User: The target is a DsrE family protein: MHLVLCLLSGPRSEGAHTVKALATAALEGGHRVSVFLAGDGTGHGETLAPLRQAGARVVGCSADAAVRGWDRPGMPGRGSFVDLGEMAADADHLLVF
The starting design is an 80-residue minibinder: QKEKKEREAFMKEFAKAGSDGDTQEKLKKMFTKNAKFLEEAIEEKGEEIEERGISLKALKRQIDFLKKFVKILEKLMKEQ

Folding the sequences together gives this model.
């Protein structure tokens, strides 16, 4: 199973907590997890490192991050909505927080 | 509100990236099923969900997003 979690809210948000809990449970169940960061969600740097280390793919919209002053060349997980489109085509479930 | 504006912008950008009709139909079907499932879960087990630390407010926002995105996908598929 491939679960895609889109996160639009920042590191202290209720949505961020829910995404982390869902992603952790899915990874423990042996499922593929992708997290896509958009809007204020592009402010998640190190807070999602444990998910990435556990095997989740974490990709953020570099344009959204740049508008907010967070984007830097060489940042891990830089991407765009093209990456989200590819994730969605492969996904069994896609949720937005 | 800012959250509503960000979700709308996300839907527009996502719809552009997922302009393939097969992907749009897949997402419409998936989002419709997910919205119905979450509505039923909240009605039947809302108290248990909150006892487990999951916000019903977050789930209700998820339902609203899924329903709005289904309408956007339906509109795009009709225009093709």
């Amino acid at each position: 199973m491939h679960l895609v979690l889109c996160l639009l809210s920042g590191p202290r948000s209720e949505g961020a907590h829910t995404v982390k809990a869902l992603a952790t449970a899915a990874l423990e169940g042996g499922h593929r997890v992708s997290v896509f960061l958009a809007g204020d969600g592009t402010g998640h740097g190190e807070t999602l490192a444990p998910l990435r280390q556990a095997g989740a793919r974490v990709v953020g919209c570099s344009a959204d991050a740049a508008v907010r002053g967070w984007d830097r060349p060489g940042m891990p997980g830089r991407g765009s909505f093209v990456d989200l489109g590819e994730m969605a085509a492969d996904a069994d479930h896609l949720l937005v927080f | 509100q800012k959250e509503k504006k960000e979700r709308e912008a996300f839907m527009k950008e996502f719809a552009k990236a997922g302009s393939d009709g097969d992907t749009q139909e897949k997402l419409k079907k998936m989002f419709t099923k997910n919205a119905k499932f979450l509505e039923e879960a909240i009605e039947e087990k809302g108290e248990e969900i909150e006892e487990r630390g999951i916000s019903l407010k977050a789930l209700k926002r998820q339902i609203d997003f899924l329903k709005k995105f289904v309408k956007i996908l339906e509109k795009l598929m009709k225009e093709q």
Where do they meet?

Expert: All structures and binding outcomes here come from computation, not measurement. The site combines a target strand, H93 to F97, with a hydrophobic patch around target C6, L8, A38, F81, L84 and A88. Binder helix 1 covers the patch with F10 and F14. Helix 2 sets M30 and F31 against target L94. On helix 3, Q62 hydrogen-bonds to the backbone of target V96, and R61 forms a salt bridge with target E14.

User: Say whether F10N/E13Y/A17F/Q62E in the binder hurts or helps binding.

Expert: It hurts predicted binding badly. Originally F10 sits in the hydrophobic patch, E13 and A17 lean on target F81, and Q62 holds the strand. The variant has no reliable placement. Trading the F10 ring for a small polar amide is a plausible cause, but its effect cannot be separated from the other changes.

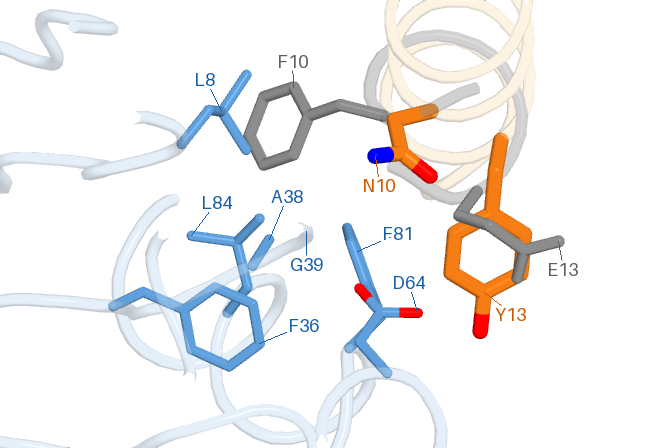
F10N and E13Y near target L8, F36, F81 and L84, with old side chains gray, new ones orange and target residues blue. Each close-up shows one of several predicted models, with close polar atoms joined by dashes; the text counts only contacts that most of the models share.

User: Does K2M/A17I/M30T/F31M render the binder less effective?

Expert: Yes, it is predicted to be less effective. The changes remove the charge that pairs K2 with target D40, enlarge A17 beside target F81, and replace both M30 and F31 against target L94. The new complex is too uncertain to show which matters most.

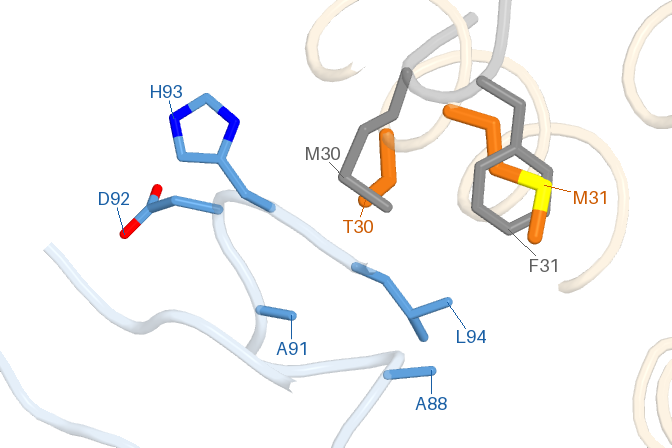
M30T and F31M beside target D92, H93 and L94.

User: Is the variant with only M30T going to bind worse?

Expert: Yes, worse in the model. M30 lies along target D92, H93 and L94. Threonine is shorter and more polar, so it may cover that stretch less well in this design, though there is no dependable pose to confirm it.

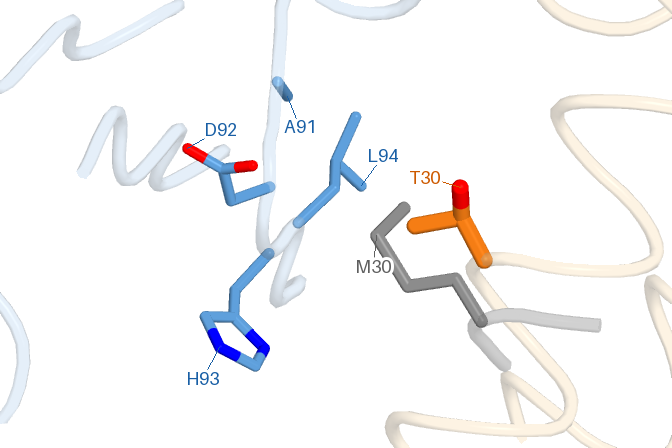
M30T next to target A91 through L94.

User: Does L27I/Q62K hurt or help?

Expert: It hurts computed binding, so the starting sequence remains the working design. L27 rests on target A88, and Q62 meets target L95 and V96. Isoleucine branches closer to the backbone, and lysine replaces a neutral amide with a charge. Either could disturb the fit, and the new contacts are unresolved.

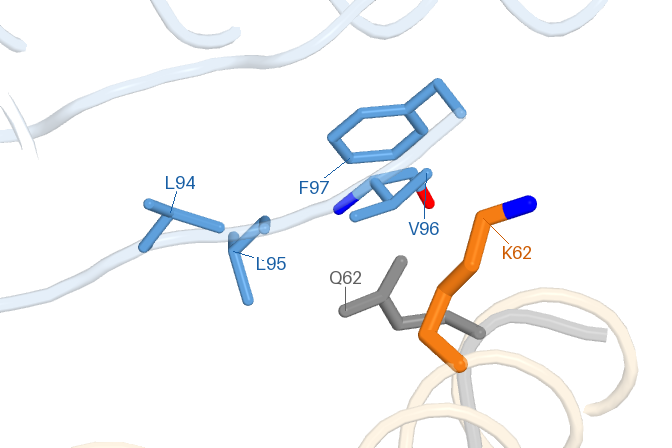
Q62K beside target L94 through F97.

User: Does E13G/M30I/N34S/K57N make the binder less effective?

Expert: No, it is predicted to be more effective, and it becomes the working design. I30 keeps the methionine's contacts and adds target A91. Where N34 only grazes the strand, S34 sits against target H93 and hydrogen-bonds to the backbone of target L94. Nearby, K33 gains a salt bridge with target D92, and K33 and F37 both meet target H93.

G13 and N57 make no lasting contact, and a few interactions with target F81 and A88 disappear. The small serine may let helix 2 settle closer to the strand, but no single change can take the credit.

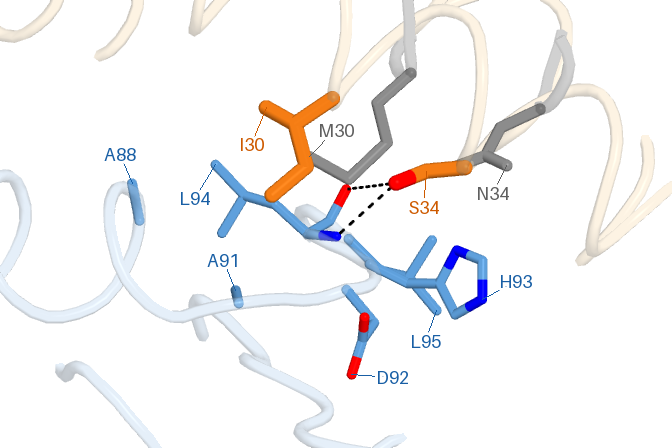
M30I and N34S along target A91 through L95.

User: Is the F37N/G53Y variant going to bind worse?

Expert: Yes, far worse by prediction, with no trustworthy pose. F37 covers target M1 and H93, while loop residue G53 makes a backbone hydrogen bond to target H17. Asparagine gives up the aromatic surface, and tyrosine may restrict a loop shape that glycine allows.

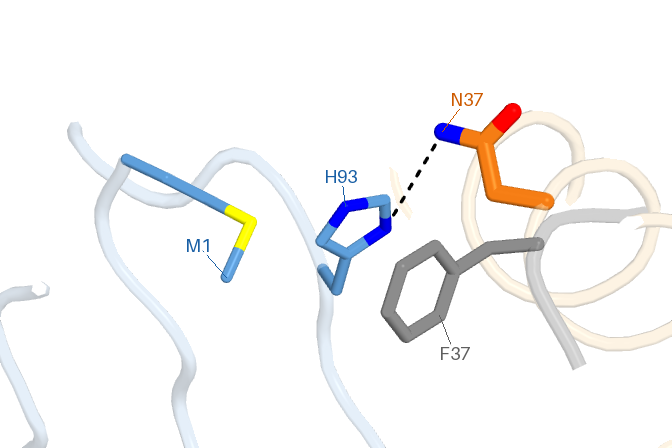
F37N near target M1 and H93.

User: Say whether R7P/K33R/S34D/F37M hurts or helps.

Expert: It hurts modelled binding greatly. R7 touches target L8, and K33, S34 and F37 line the stretch from target D92 to L94. The variant cannot be placed with confidence. Proline may distort helix 1, and aspartate would bring a negative charge to the strand near target D92, so there are several suspects.

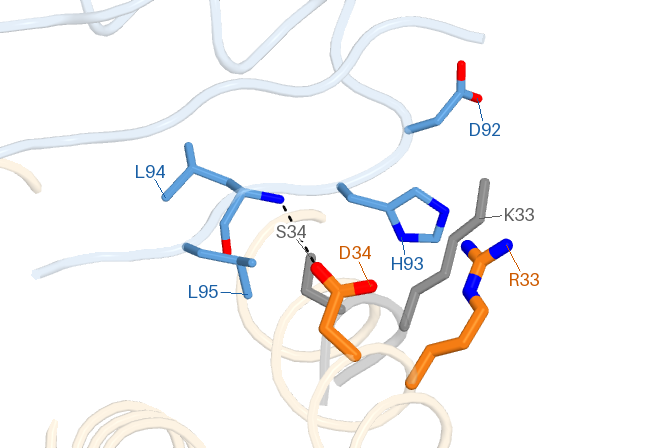
S34D and K33R beside target D92 through L95.

User: Does Q62K alone render the working design less effective?

Expert: Yes, it is expected to be far less effective. Q62 lies across target L95, V96 and F97 and hydrogen-bonds to the V96 backbone. K62 retains only the contact with target F97, and helix 1 also loses its hold on target L8, D40 and R68. This suggests that a neutral amide suits the spot, satisfying the backbone without putting a charge among nonpolar side chains.

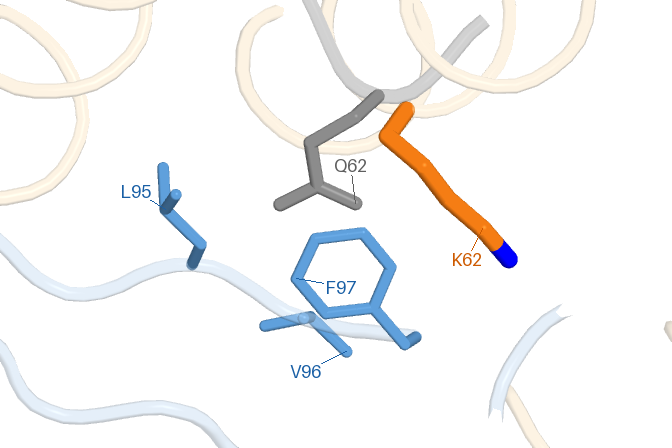
Q62K against target L95, V96 and F97.

User: Is L38K going to bind worse?

Expert: Yes, the prediction is much worse. L38 on helix 2 makes a leucine-to-leucine contact with target L95. No clear binding arrangement emerges with lysine, probably because burying its charge there is costly.

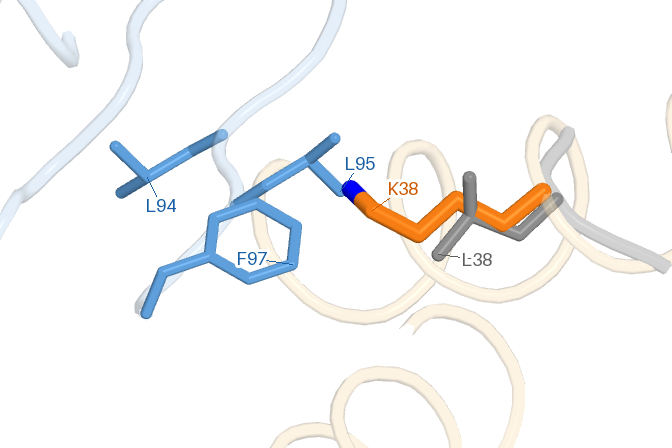
L38K, laid onto the earlier design's pose, near target L94, L95 and F97.

User: Does F14L/S34R/I54Y/Q62M hurt or help?

Expert: It hurts severely in the model, and the new contacts are uncertain. S34 and Q62 both hydrogen-bond to the target strand's backbone. Arginine is much bulkier than serine, and methionine lacks glutamine's amide, so both bonds may be lost. Altering F14 against target L84 and I54 against target A21 and L22 could also contribute.

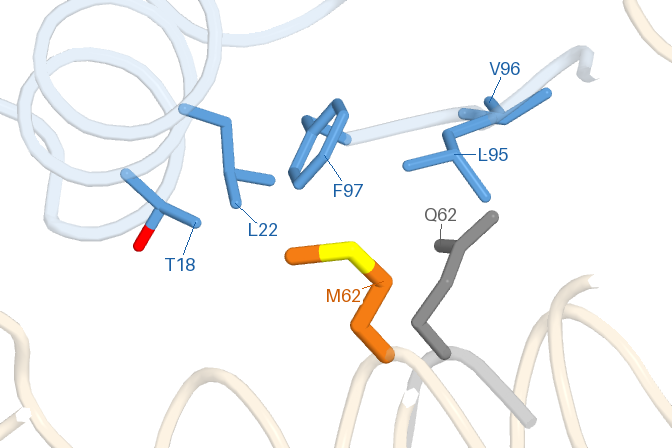
Q62M among target T18, L22 and L95 through F97.

User: Does F37K/S55Y/A58Y/L66F leave the binder less effective?

Expert: Yes, computed binding is far weaker, without a credible pose. The F37 ring that covers target M1 and H93 gives way to a charged chain. S55 and A58 only brush target E14, as L66 does target L94 and L95, so aromatic rings at all three might crowd the interface.

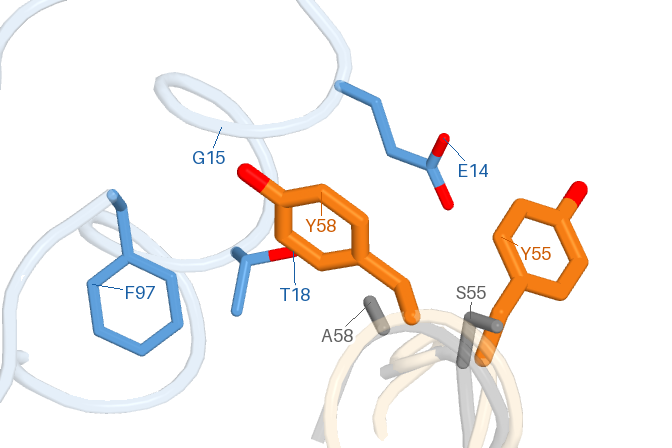
A58Y and S55Y near target E14, G15, T18 and F97.

User: Is the F14L/F31H/A58W/L66F variant going to bind worse?

Expert: Yes, it is predicted to bind worse. Two previously marginal positions do engage: W58 meets target E14, G15, T18 and F97, and F66 meets target L95 and V96. L14 still touches target L84. However, H31 loses the phenylalanine's contact with target L94, R61 loses its salt bridge with target E14, and S34 and Q62 slip off target H93 and L95, respectively. The added bulk apparently does not repay those losses.

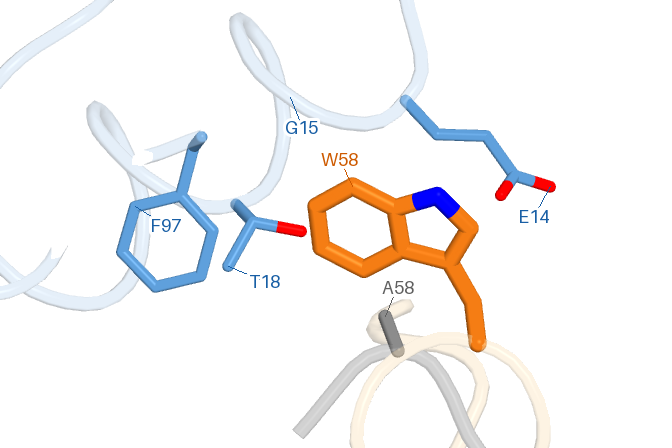
A58W beside target E14, G15, T18 and F97.

User: Say whether K2R/E6T/G21K/Q62K hurts or helps.

Expert: It hurts predicted binding by a wide margin. R2 preserves the salt bridge with target D40, T6 trades one with target R68 for contact with target L8, and position 21 stays off the interface. K62 again loses the backbone bond and keeps only target F97. Given its effect alone, Q62K is the likeliest cause.

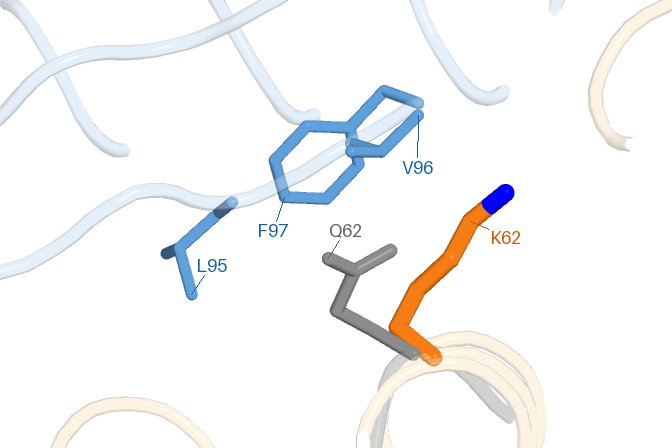
Q62K alongside target L95, V96 and F97.

User: Does F37Y/I54T render the binder less effective?

Expert: Yes, far less effective as modelled. Both changes put a hydroxyl on a nonpolar contact: F37 against target M1 and H93, and I54 against target A21 and L22. These spots may need hydrophobic side chains, but the variant has no settled pose and neither change is isolated.

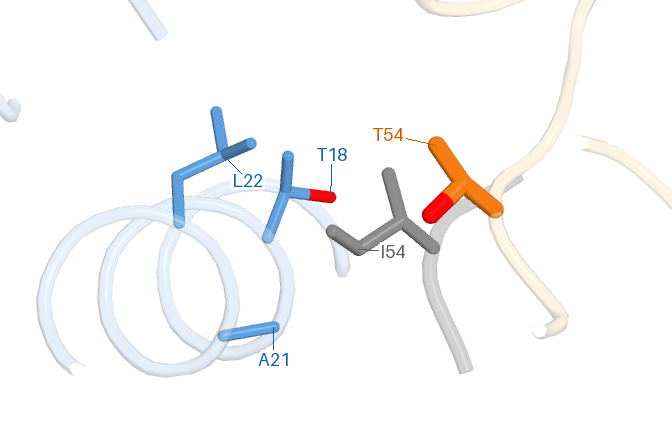
I54T near target T18, A21 and L22.

User: Is the T23L/I30T variant going to bind worse?

Expert: No, it is predicted to bind far better, and both changes enter the working design. Position 23 has no steady target contact before or after. T30 keeps target H93 and L94 but releases target A91 and D92. Helix 1 changes partners: R7 hydrogen-bonds to the backbone of target V96, and F14 gains target G85 and A88. The K2 and E6 salt bridges vanish, as does the unfavorable closeness of E6 to target D40.

Threonine at 30 hurts predicted binding in the starting design, so its effect may depend on neighbors such as S34, or L23 may supply the gain, perhaps by stabilizing helix 2. The contacts do not settle this.

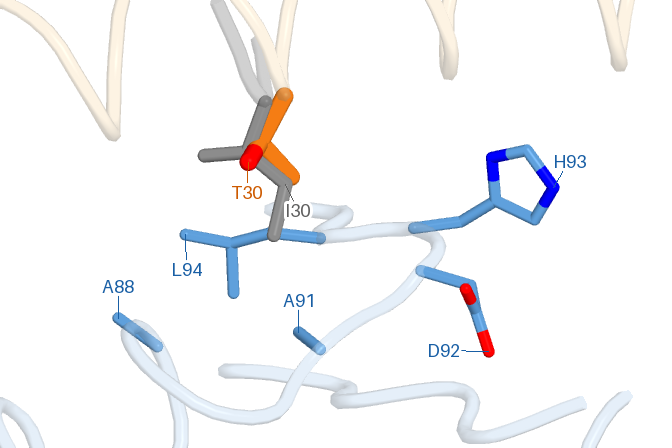
I30T beside target A91 through L94.

User: Does M11V hurt or help?

Expert: It helps computed binding and is carried forward. M11 on helix 1 presses against target V96, which the shorter valine only skims. F10 and F69 now reach target V96 while F31 and F65 leave it, and L66 gains target L95. The smaller side chain may give its neighbors room to fit the strand better.

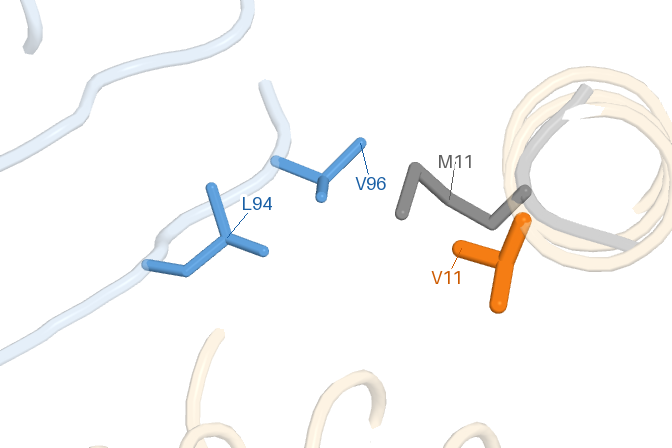
M11V near target L94 and V96.

User: Does E6L/R7F/R52W/G53A make the binder less effective?

Expert: Yes, it is expected to be much less effective. E6 hardly reaches target L8, but R7 bonds to the backbone of target V96, R52 rests on target A25 and pairs with target E28, and G53 bonds to target H17. Aromatic rings cannot reproduce those arginine interactions, and alanine may strain the loop. Without a reliable new pose, these remain inferences.

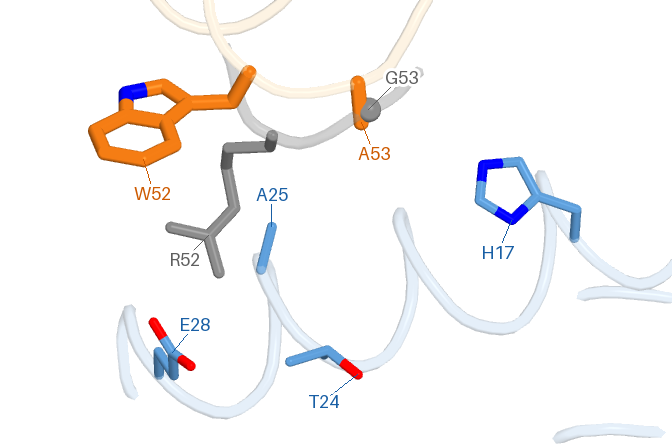
R52W and G53A, laid onto the earlier design's pose, near target H17, A25 and E28.

User: Which design is best overall?

Expert: The one carrying M11V/E13G/T23L/M30T/N34S/K57N, which has a confidently modelled interface and is predicted to bind far better than the start: QKEKKEREAFVKGFAKAGSDGDLQEKLKKTFTKSAKFLEEAIEEKGEEIEERGISLNALKRQIDFLKKFVKILEKLMKEQ

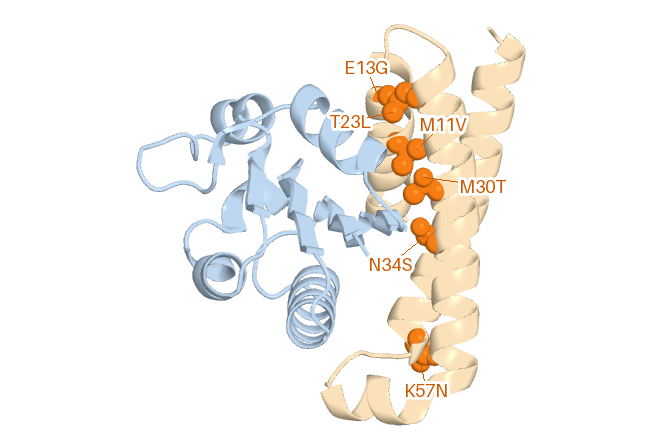
The whole final complex, with the target pale blue, the binder pale orange and side chains that differ from the start as orange spheres.

User: What does this target want from a binder?

Expert: The predictions favor hydrogen bonds to the target strand's backbone, surrounded by hydrophobic packing. Binder Q62 and R7 bond to target V96, and a small S34 bonds to target L94. Single changes give the clearest support for a neutral amide at 62, a nonpolar residue at 38 against target L95, and a compact valine at 11.

With less direct evidence, they favor aromatic F10 and F14 over the patch around target F81 and L84, F31 and F37 along the strand, and a hydrophobic I54 beside a flexible G53. At the rim, K33, R52 and R61 pair with target D92, E28 and E14, respectively. Threonine at 30 is favored only alongside L23 and the earlier accepted changes.

They disfavor lysine at 38 or 62, and combinations that make the hydrophobic contacts at 10, 31, 37 or 54 polar, enlarge 34 or 53, or add bulky rings at the expense of existing interactions.